The target is RNA pseudouridylate synthase from Eubacteriales.

Target sequence: MLKIIYEDQAIIVCHKMPGIPVQTAKTGQPDMVSMLRNYFADKKESSDVFIIRRLDQPVEGIMVFAKDQQTAAILSRQVQEKTVEKEYLALAEGIFPEPSGILEDFLLRDGKTNTSQVVPKGTKGAKSAKLFYEVKKTISETDLSDGPVSLVSIRLDTGRHHQIRVQMAHAGHPLLGDKKYNKNCPPGYLPIGLCSVRTSFHHPTTGESVEFTVQPTGKLFASLI

Starting binder: SIDLKNVDDEVLEKAFRISVNYPELFDDFAKVLKEYAKKDPKKAKELYEFAKLFKEVLEDSGV

Backbone model:
Amino acid sequence: MLKIIYEDQAIIVCHKMPGIPVQTAKTGQPDMVSMLRNYFADKKESSDVFIIRRLDQPVEGIMVFAKDQQTAAILSRQVQEKTVEKEYLALAEGIFPEPSGILEDFLLRDGKTNTSQVVPKGTKGAKSAKLFYEVKKTISETDLSDGPVSLVSIRLDTGRHHQIRVQMAHAGHPLLGDKKYNKNCPPGYLPIGLCSVRTSFHHPTTGESVEFTVQPTGKLFASLI
Amino acid sequence: SIDLKNVDDEVLEKAFRISVNYPELFDDFAKVLKEYAKKDPKKAKELYEFAKLFKEVLEDSGV
């Protein structure tokens, strides 16, 4: 199901559901780009779909798409120049020793396993990764984890592959429902406890600051907050 | 597959639409741009710079 938050001539802003890939090469698998193209075709609208940023398939939240090449260029430059603000909510295992902090690591992507890992500075192919976190709430006991769970707000300085997931796990606070980076994740399907909840940028046509927000709808968030 | 012998505006536009959201297709699109540059080197350069920017932004996006 396509959940549209906002649309104008230049952009379309959606709430991506967990489990929907943004774009896939797999025949017959629905993705956000295909759903938007069908939406425009059903309206008899000749708009294009340009991906400005990606969310991992299990991650829900705000997605911004450009409807034409000029808009895509403008928004992509904002991403490159780090003038797009991005905030996430995460459900992480454990109690953080500080109520807020910074995680700085070097990440190396492994294309064979489609994973990333924290590596020493200077490792060939590694890229710096930085995020800011703030603990919003800690839940001492829950049936959804063997120990305490923290609700954490995260702002990204960088946007590396699986960045939040791998950095949080490396710090000892893996995310609930994370099949790749949480060794305590039970078998079966649970959506990952990670949501892109706020983004802001300068509108590509008017130049004015715009902001979009959503609330998480995933089962883990509904059970705990 | 795109025929690289004679890249006109229509072939260029088709190749661009096929490749734009797929960073892994950038090198193939760059081959099309190299051939198209024989016809219009300014347009080929502009599209190359856009495609490179877009590829770099998409490759490093994600959480």
């Amino acid at each position: 199901m396509l959940k549209i938050i906002y649309e104008d001539q230049a952009i379309i802003v959606c709430h991506k559901m967990p489990g929907i890939p943004v774009q896939t090469a797999k025949t017959g698998q629905p993705d956000m780009v295909s759903m938007l193209r069908n939406y425009f075709a059903d309206k008899k609208e000749s708009s294009d779909v340009f991906i400005i940023r990606r969310l991992d398939q299990p991650v829900e939240g705000i997605m911004v798409f450009a409807k034409d090449q000029q808009t895509a260029a403008i928004l992509s430059r904002q991403v490159q120049e780090k003038t797009v603000e991005k905030e996430y909510l995460a459900l992480a295992e454990g109690i953080f020793p500080e109520p807020s902090g910074i995680l700085e690591d070097f990440l190396l992507r492994d294309g064979k396993t489609n994973t990333s890992q924290v590596v020493p500075k200077g490792t060939k192919g590694a890229k710096s990764a930085k995020l800011f976190y703030e603990v919003k709430k800690t839940i001492s006991e829950t049936d959804l984890s063997d120990g305490p769970v923290s609700l954490v707000s995260i702002r990204l300085d960088t946007g590396r592959h699986h960045q939040i997931r791998v950095q949080m796990a490396h710090a000892g606070h893996p995310l609930l429902g994370d099949k790749k980076y949480n060794k305590n994740c039970p078998p079966g399907y649970l959506p990952i406890g990670l949501c892109s909840v706020r983004t802001s940028f300068h509108h590509p046509t008017t130049g004015e600051s715009v902001e979009f927000t959503v609330q998480p709808t995933g089962k883990l968030f509904a059970s705990l907050i | 597959s795109i025929d690289l012998k004679n890249v006109d505006d229509e072939v260029l536009e088709k190749a661009f639409r096929i490749s734009v959201n797929y960073p892994e297709l950038f090198d193939d699109f760059a081959k099309v741009l190299k051939e198209y540059a024989k016809k219009d080197p300014k347009k080929a350069k502009e599209l190359y710079e856009f495609a490179k920017l877009f590829k770099e932004v998409l490759e490093d996006s994600g959480v």

Every structure and binding outcome here is a prediction from a modeled interface, not a measurement.

## Round 1: Positions 16 and 57

Does Phe16→Leu + Val57→Ile leave the target bound more firmly than the starting binder does? No, the predicted grip is about the same.

In the binder's first helix, Leu16 keeps contact with the target's Gln69 but loses the target's Phe50. In its third helix, Ile57 meets target Ser76 and Val79 just as valine did. These conservative swaps seem tolerated together, and the starting binder remains the parent sequence.

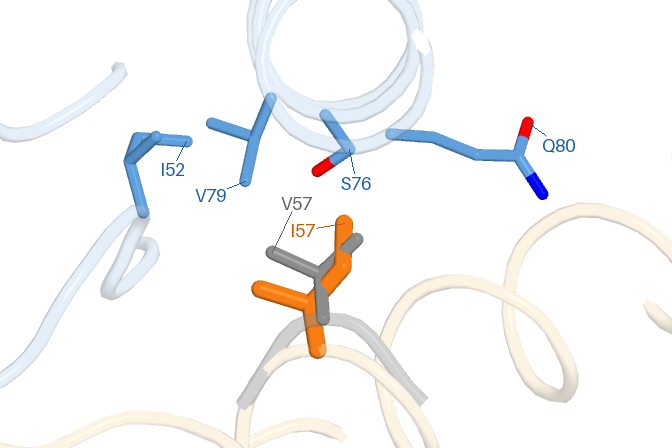
Val57→Ile beside target Ser76 and Val79, with the old side chain in gray, the new one in orange and target residues in blue. These views use one predicted model apiece and draw its polar contacts as dashes; the description keeps to bonds found in a majority of the models.

## Round 2: Positions 21 and 53

What's the verdict on Asn21→Leu + Leu53→Gln? Highly detrimental to predicted binding.

The binder's loop residue Asn21 hydrogen-bonds to the backbone of target Val49 and Ile51, which a leucine side chain cannot do. Its Leu53, in the third helix, lies against target Ser76, Arg77 and Gln80. The variant has no reliable modeled placement, so either loss could be responsible.

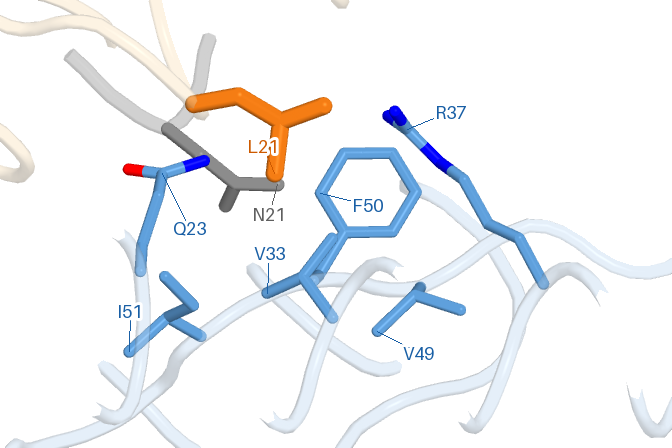
Asn21→Leu near target Val49, Phe50 and Ile51.

## Round 3: Positions 14 and 22

Would the Lys14→Glu + Tyr22→Arg variant bind better or worse than the parent sequence? Better; predicted binding improves.

Binder position 14 makes no lasting target contact either way, and Arg22 rests against target Gln23 as tyrosine did. The binder's Arg17 gains contact and a backbone hydrogen bond with target Arg37, despite their like charges. The contacts don't single out either mutation, and both carry forward.

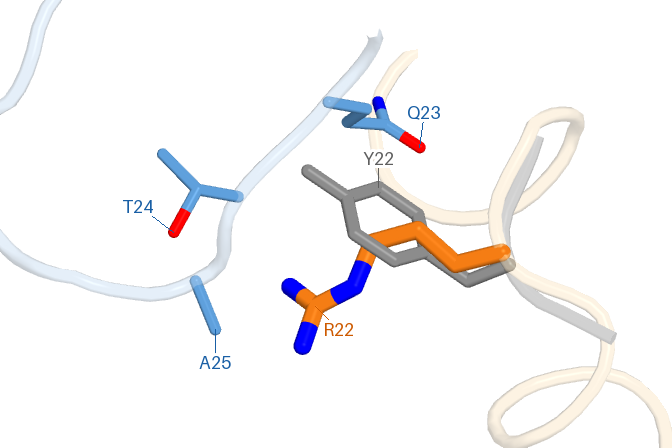
Tyr22→Arg beside target Gln23, Thr24 and Ala25.

## Round 4: Position 50

Does Phe50→Asn give the binder a firmer hold? Yes, the modeled hold is firmer.

This third-helix phenylalanine covered target Phe50, Gln69, Ala72 and Ala73. Asparagine reaches only Gln69, but hydrogen-bonds to it, while the binder's neighboring Phe54 gains Gln69 and lets go of Ile51. Two bulky rings may have been crowding this patch. Asn50 joins the parent sequence.

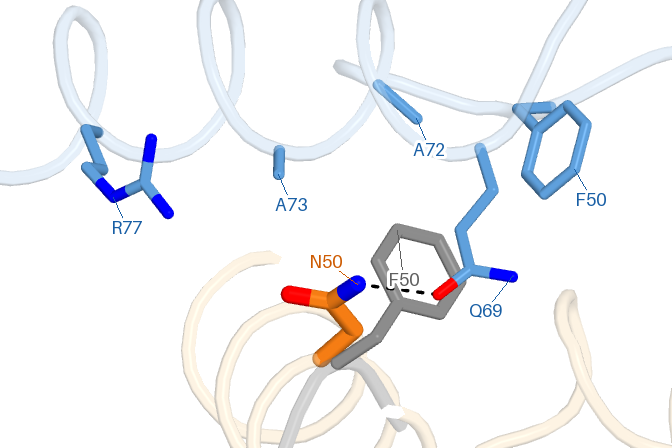
Phe50→Asn near target Phe50, Gln69, Ala72 and Ala73.

## Round 5: Positions 17 and 57

And the verdict on Arg17→Gln + Val57→Leu? Detrimental, by prediction.

The binder's Gln17 hydrogen-bonds to target Asp48 and removes the like-charge pairing with Arg37, but gives up a positive charge beside that aspartate. Leu57 keeps valine's partners, yet the binder's nearby Glu56 loses its hydrogen bond to target Gln80. Leucine's different shape may nudge the helix, though neither mutation is isolated.

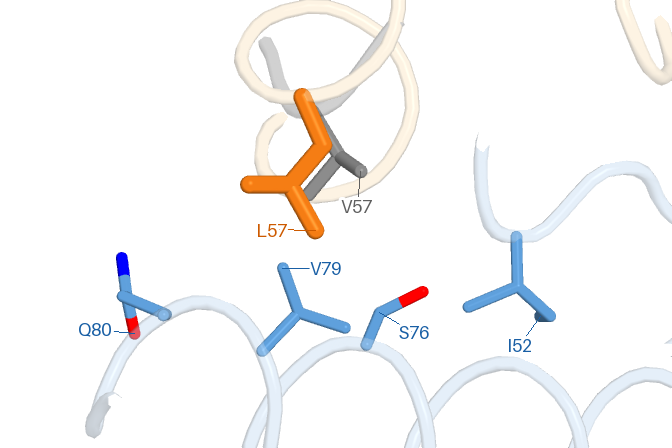
Val57→Leu beside target Ser76, Val79 and Gln80.

## Round 6: Position 53

Before ordering Leu53→Tyr, should we expect better or worse binding? Much worse; predicted binding falls sharply.

The binder's Leu53 sits against a target helix, touching Ala73, Ser76, Arg77 and Gln80. With tyrosine, no dependable bound arrangement emerges. A long, rigid ring with a polar tip probably fits poorly where a compact nonpolar side chain sat.

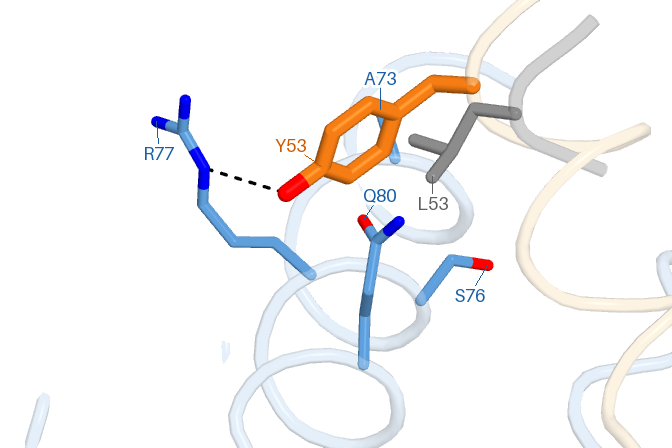
Leu53→Tyr near target Ala73, Ser76, Arg77 and Gln80.

## Round 7: Positions 54, 56 and 57

Is the target held more firmly with Phe54→Met + Glu56→Lys + Val57→Glu? No, far less firmly in the prediction.

All three sit in the binder's third helix. Met54 keeps most of the ring's partners but loses target Ser76. Lys56 only grazes target Gln80, where glutamate made a hydrogen bond. Glu57 loses target Val79 and puts a charge where a nonpolar group sat, a plausible cost, though the mutations can't be separated.

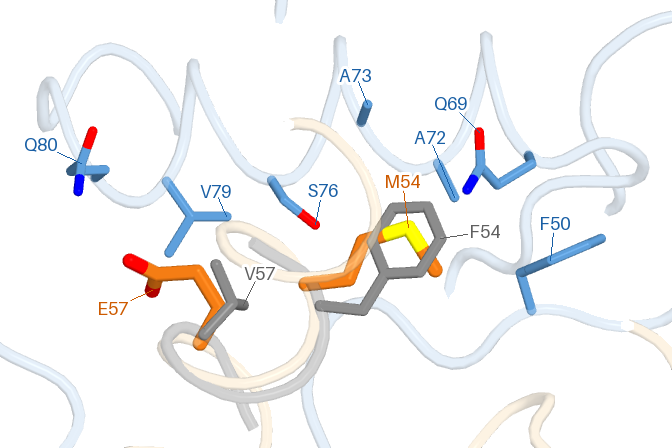
Phe54→Met + Val57→Glu near target Phe50, Ala72, Ser76 and Val79.

## Round 8: Positions 25, 50 and 57

What's the call on Leu25→Phe + Asn50→Phe + Val57→Leu? Strongly detrimental to modeled binding.

The binder's Leu25 is a loop residue with no regular target contact. Phe50 removes the hydrogen bond to target Gln69 and again sets a ring beside the binder's Phe54, while Leu57 enlarges the side chain facing target Val79. The complex is too uncertain to show which change matters.

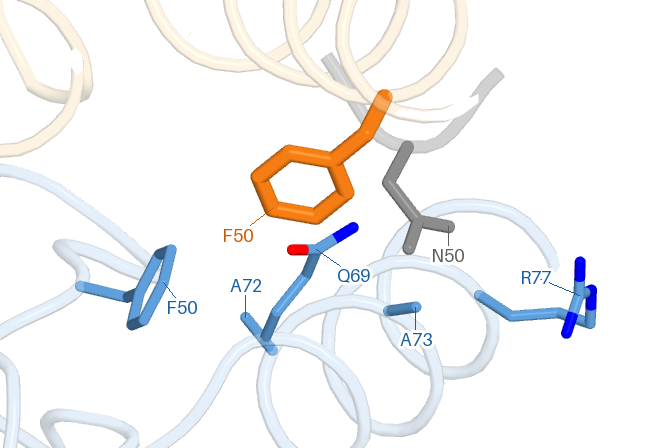
Asn50→Phe near target Phe50, Gln69, Ala72 and Ala73.

## Round 9: Position 60

Would Asp60→Glu bind better or worse? Neither; the prediction is about the same.

In the binder's tail, both acids form salt bridges with target Lys127 and Arg160. Glutamate loses the backbone hydrogen bond to target His161, but these long, flexible partners appear to accommodate its extra length. The parent sequence keeps Asp60.

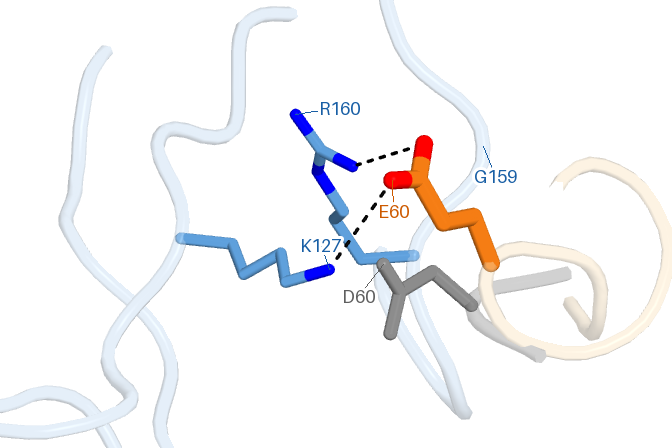
Asp60→Glu beside target Lys127 and Arg160.

## Round 10: Positions 41, 50 and 54

Does Pro41→Ala + Asn50→Phe + Phe54→Arg tighten the hold on the target? Yes, it is predicted to be tighter.

Binder position 41 stays clear of the target, though alanine generally suits a helix better than proline. The restored Phe50 trades its predecessor's hydrogen bond for contact with target Phe50, Gln69, Ala72 and Ala73. Arg54 gives up the old ring's contacts with the last three of those, still touches target Phe50, and hydrogen-bonds to Ser76 and the backbone of Ile51.

One ring plus a flexible hydrogen-bond donor may fit better than two rings, although no mutation can claim the gain alone. All three enter the parent sequence.

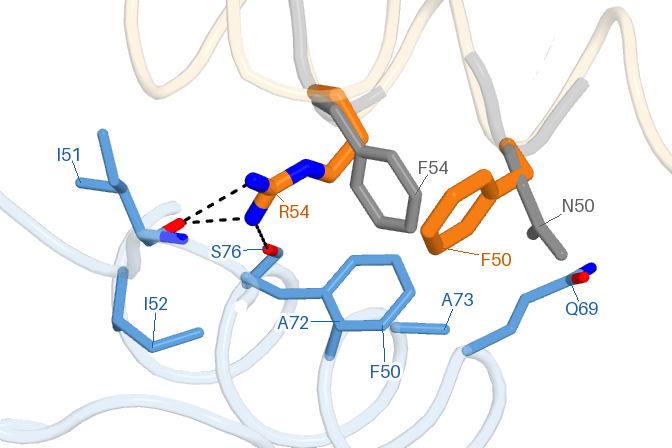
Phe54→Arg + Asn50→Phe near target Phe50, Ile51, Gln69 and Ser76.

## Round 11: Positions 17 and 60

How does Arg17→Lys + Asp60→Asn fare? Neutral, as predicted binding goes.

The binder's Arg17 had a salt bridge with target Asp48 and lay against Arg37; lysine only brushes them. Asn60 replaces the salt bridge to target Lys127 with a hydrogen bond to Arg160. Neither salt bridge looks essential, but the parent sequence stays.

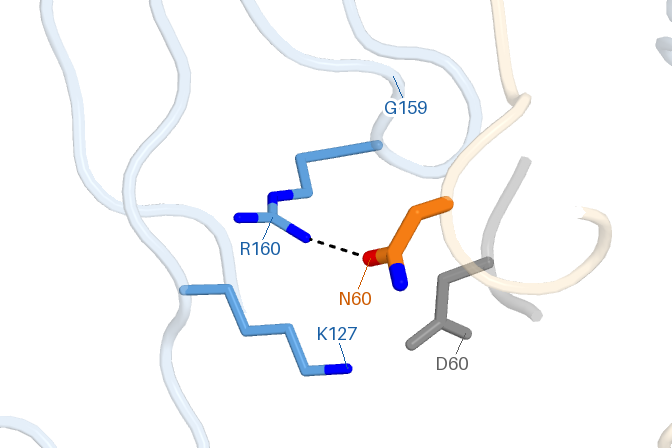
Asp60→Asn near target Lys127 and Arg160, with the old binder laid onto the new pose.

## Round 12: Positions 21 and 23

Is Asn21→Met + Pro23→Ala expected to bind better or worse? Far worse.

The binder's Met21 touches target Val33, Val49, Phe50 and Ile51, but asparagine's hydrogen bonds to the target backbone are gone. Ala23 loses proline's slight contact with target Arg54 and may loosen the binder's loop. Extra nonpolar contact apparently fails to cover these losses.

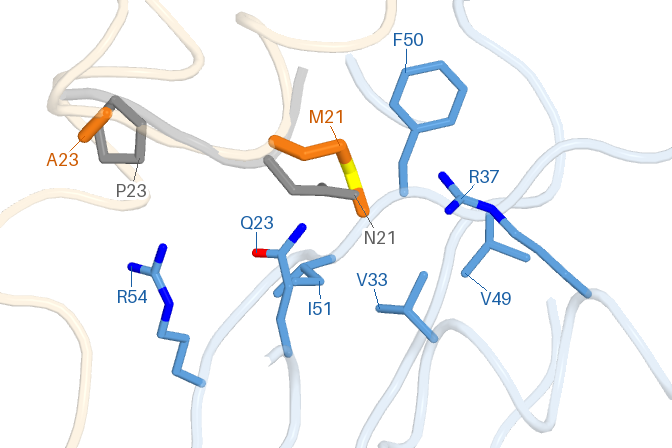
Asn21→Met + Pro23→Ala near target Val33, Val49, Ile51 and Arg54.

## Round 13: Position 50

Does Phe50→Tyr make the binder hold on more firmly? No, less firmly in the model.

Tyrosine gains a hydrogen bond to the backbone of target Gln69 but loses contact with target Phe50 and Ala72. Accommodating the hydroxyl may pull the ring off that nonpolar patch. The binder's Arg17 also parts from target Arg37.

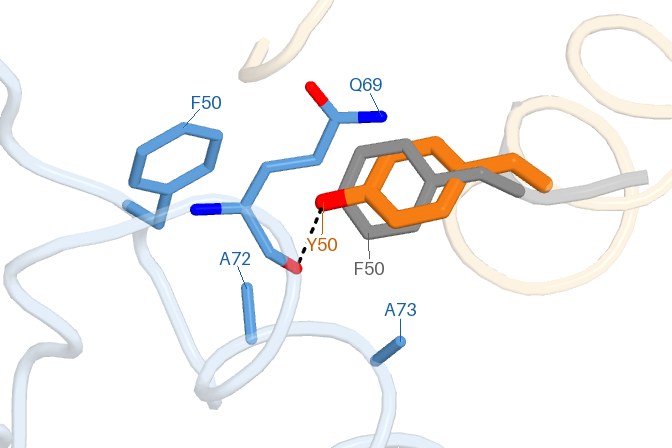
Phe50→Tyr near target Phe50, Gln69, Ala72 and Ala73.

## Round 14: Position 14

What's the verdict on Glu14→Lys? Neutral for predicted binding.

Neither side chain at this first-helix position engages the target consistently. That hints that Tyr22→Arg drove the gain in round 3, although the binder has changed since then. Glu14 stays.

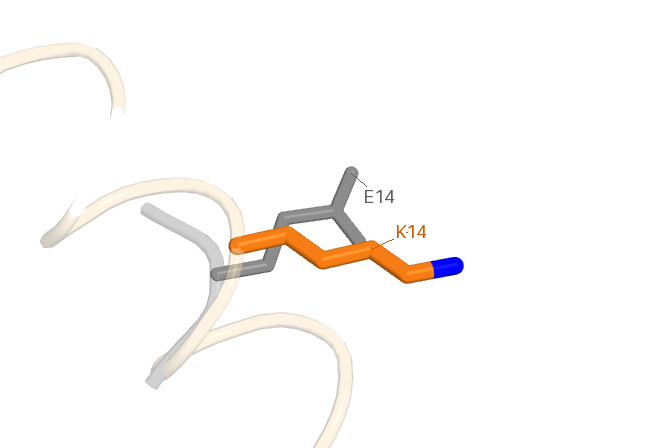
Glu14→Lys, with no target residue close enough to be drawn.

## Round 15: Position 21

Would an Asn21→Gln variant bind better or worse? Worse; modeled binding drops.

Glutamine keeps the hydrogen bonds to the backbone of target Val49 and Ile51 and adds contact with target Phe50. However, the binder's Arg17 loses its bonds to target Arg37 and Asp48. The amide chemistry is preserved, so the extra length may be shifting how the loop sits.

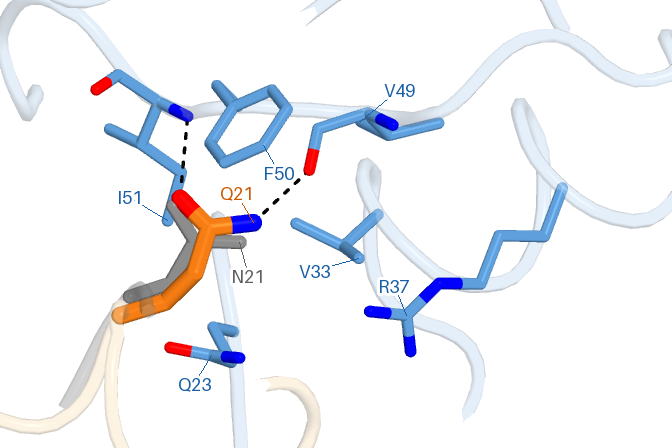
Asn21→Gln near target Arg37, Val49, Phe50 and Ile51.

## Round 16: Positions 21 and 59

Is the target bound more firmly with Asn21→Trp + Glu59→Trp? No, the predicted hold is much weaker.

The binder's Trp21 spreads across target Gln23, Arg37, Val49, Phe50 and Ile51 without any of asparagine's hydrogen bonds. In the tail, Trp59 swaps a glancing contact with target Lys127 for a backbone hydrogen bond to Arg109. Position 21 is the likelier cause, given its history, but it isn't isolated here.

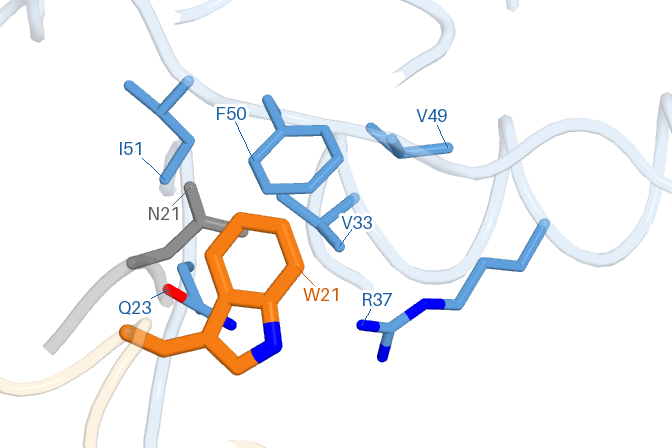
Asn21→Trp near target Gln23, Arg37, Val49 and Ile51.

## Round 17: Position 16

And Phe16→Asn? The predicted verdict is neutral.

The binder's Asn16 gives up contact with target Phe50 and hydrogen-bonds to Gln69, perhaps an even trade. Its Arg17 again loses bonds to target Arg37 and Asp48, with no net cost, so that loss alone probably doesn't explain earlier declines. The parent sequence is unchanged.

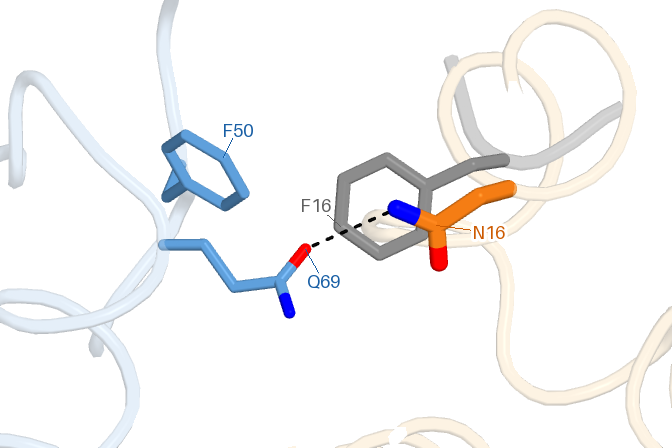
Phe16→Asn beside target Phe50 and Gln69.

## What this target wants

The best design comes from round 10. It differs from the start by Lys14→Glu + Tyr22→Arg + Pro41→Ala + Phe54→Arg, has a confidently modeled interface, and is predicted to bind far better.

Final binder: SIDLKNVDDEVLEEAFRISVNRPELFDDFAKVLKEYAKKDAKKAKELYEFAKLRKEVLEDSGV

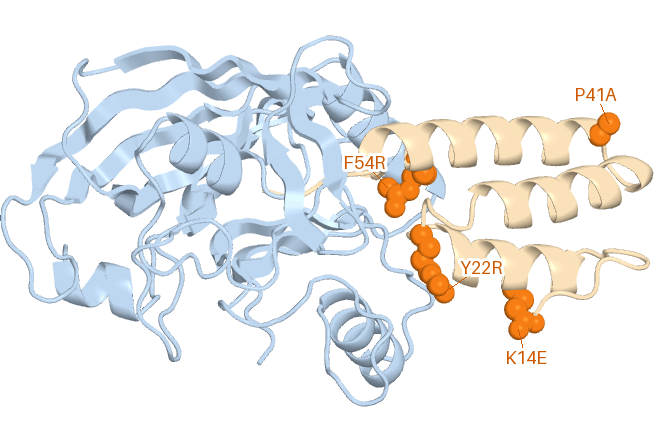
The final complex, with the target in pale blue, the binder in pale orange and side chains that differ from the start as orange spheres.

The predictions favor asparagine at binder position 21, a short amide that hydrogen-bonds to the backbone of target Val49 and Ile51. Every variant replacing it does worse, even with glutamine. Next door, they lean toward Arg22 against target Gln23.

On the binder's third helix, they favor Phe50 over the patch around target Phe50 and Ala72, paired with Arg54 reaching Ser76 and the Ile51 backbone. If binder position 54 is phenylalanine, the smaller Asn50 is preferred. Leu53 and a branched nonpolar residue at 57, valine or apparently isoleucine, suit the target helix around Ser76. Binder positions 14, 16, 17 and 60 look more forgiving.

The predictions argue against longer or greasier side chains at binder position 21, tyrosine at 50 or 53, and probably phenylalanines at both 50 and 54. Leucine or glutamate at 57 also deserves caution, though each appears only alongside other mutations.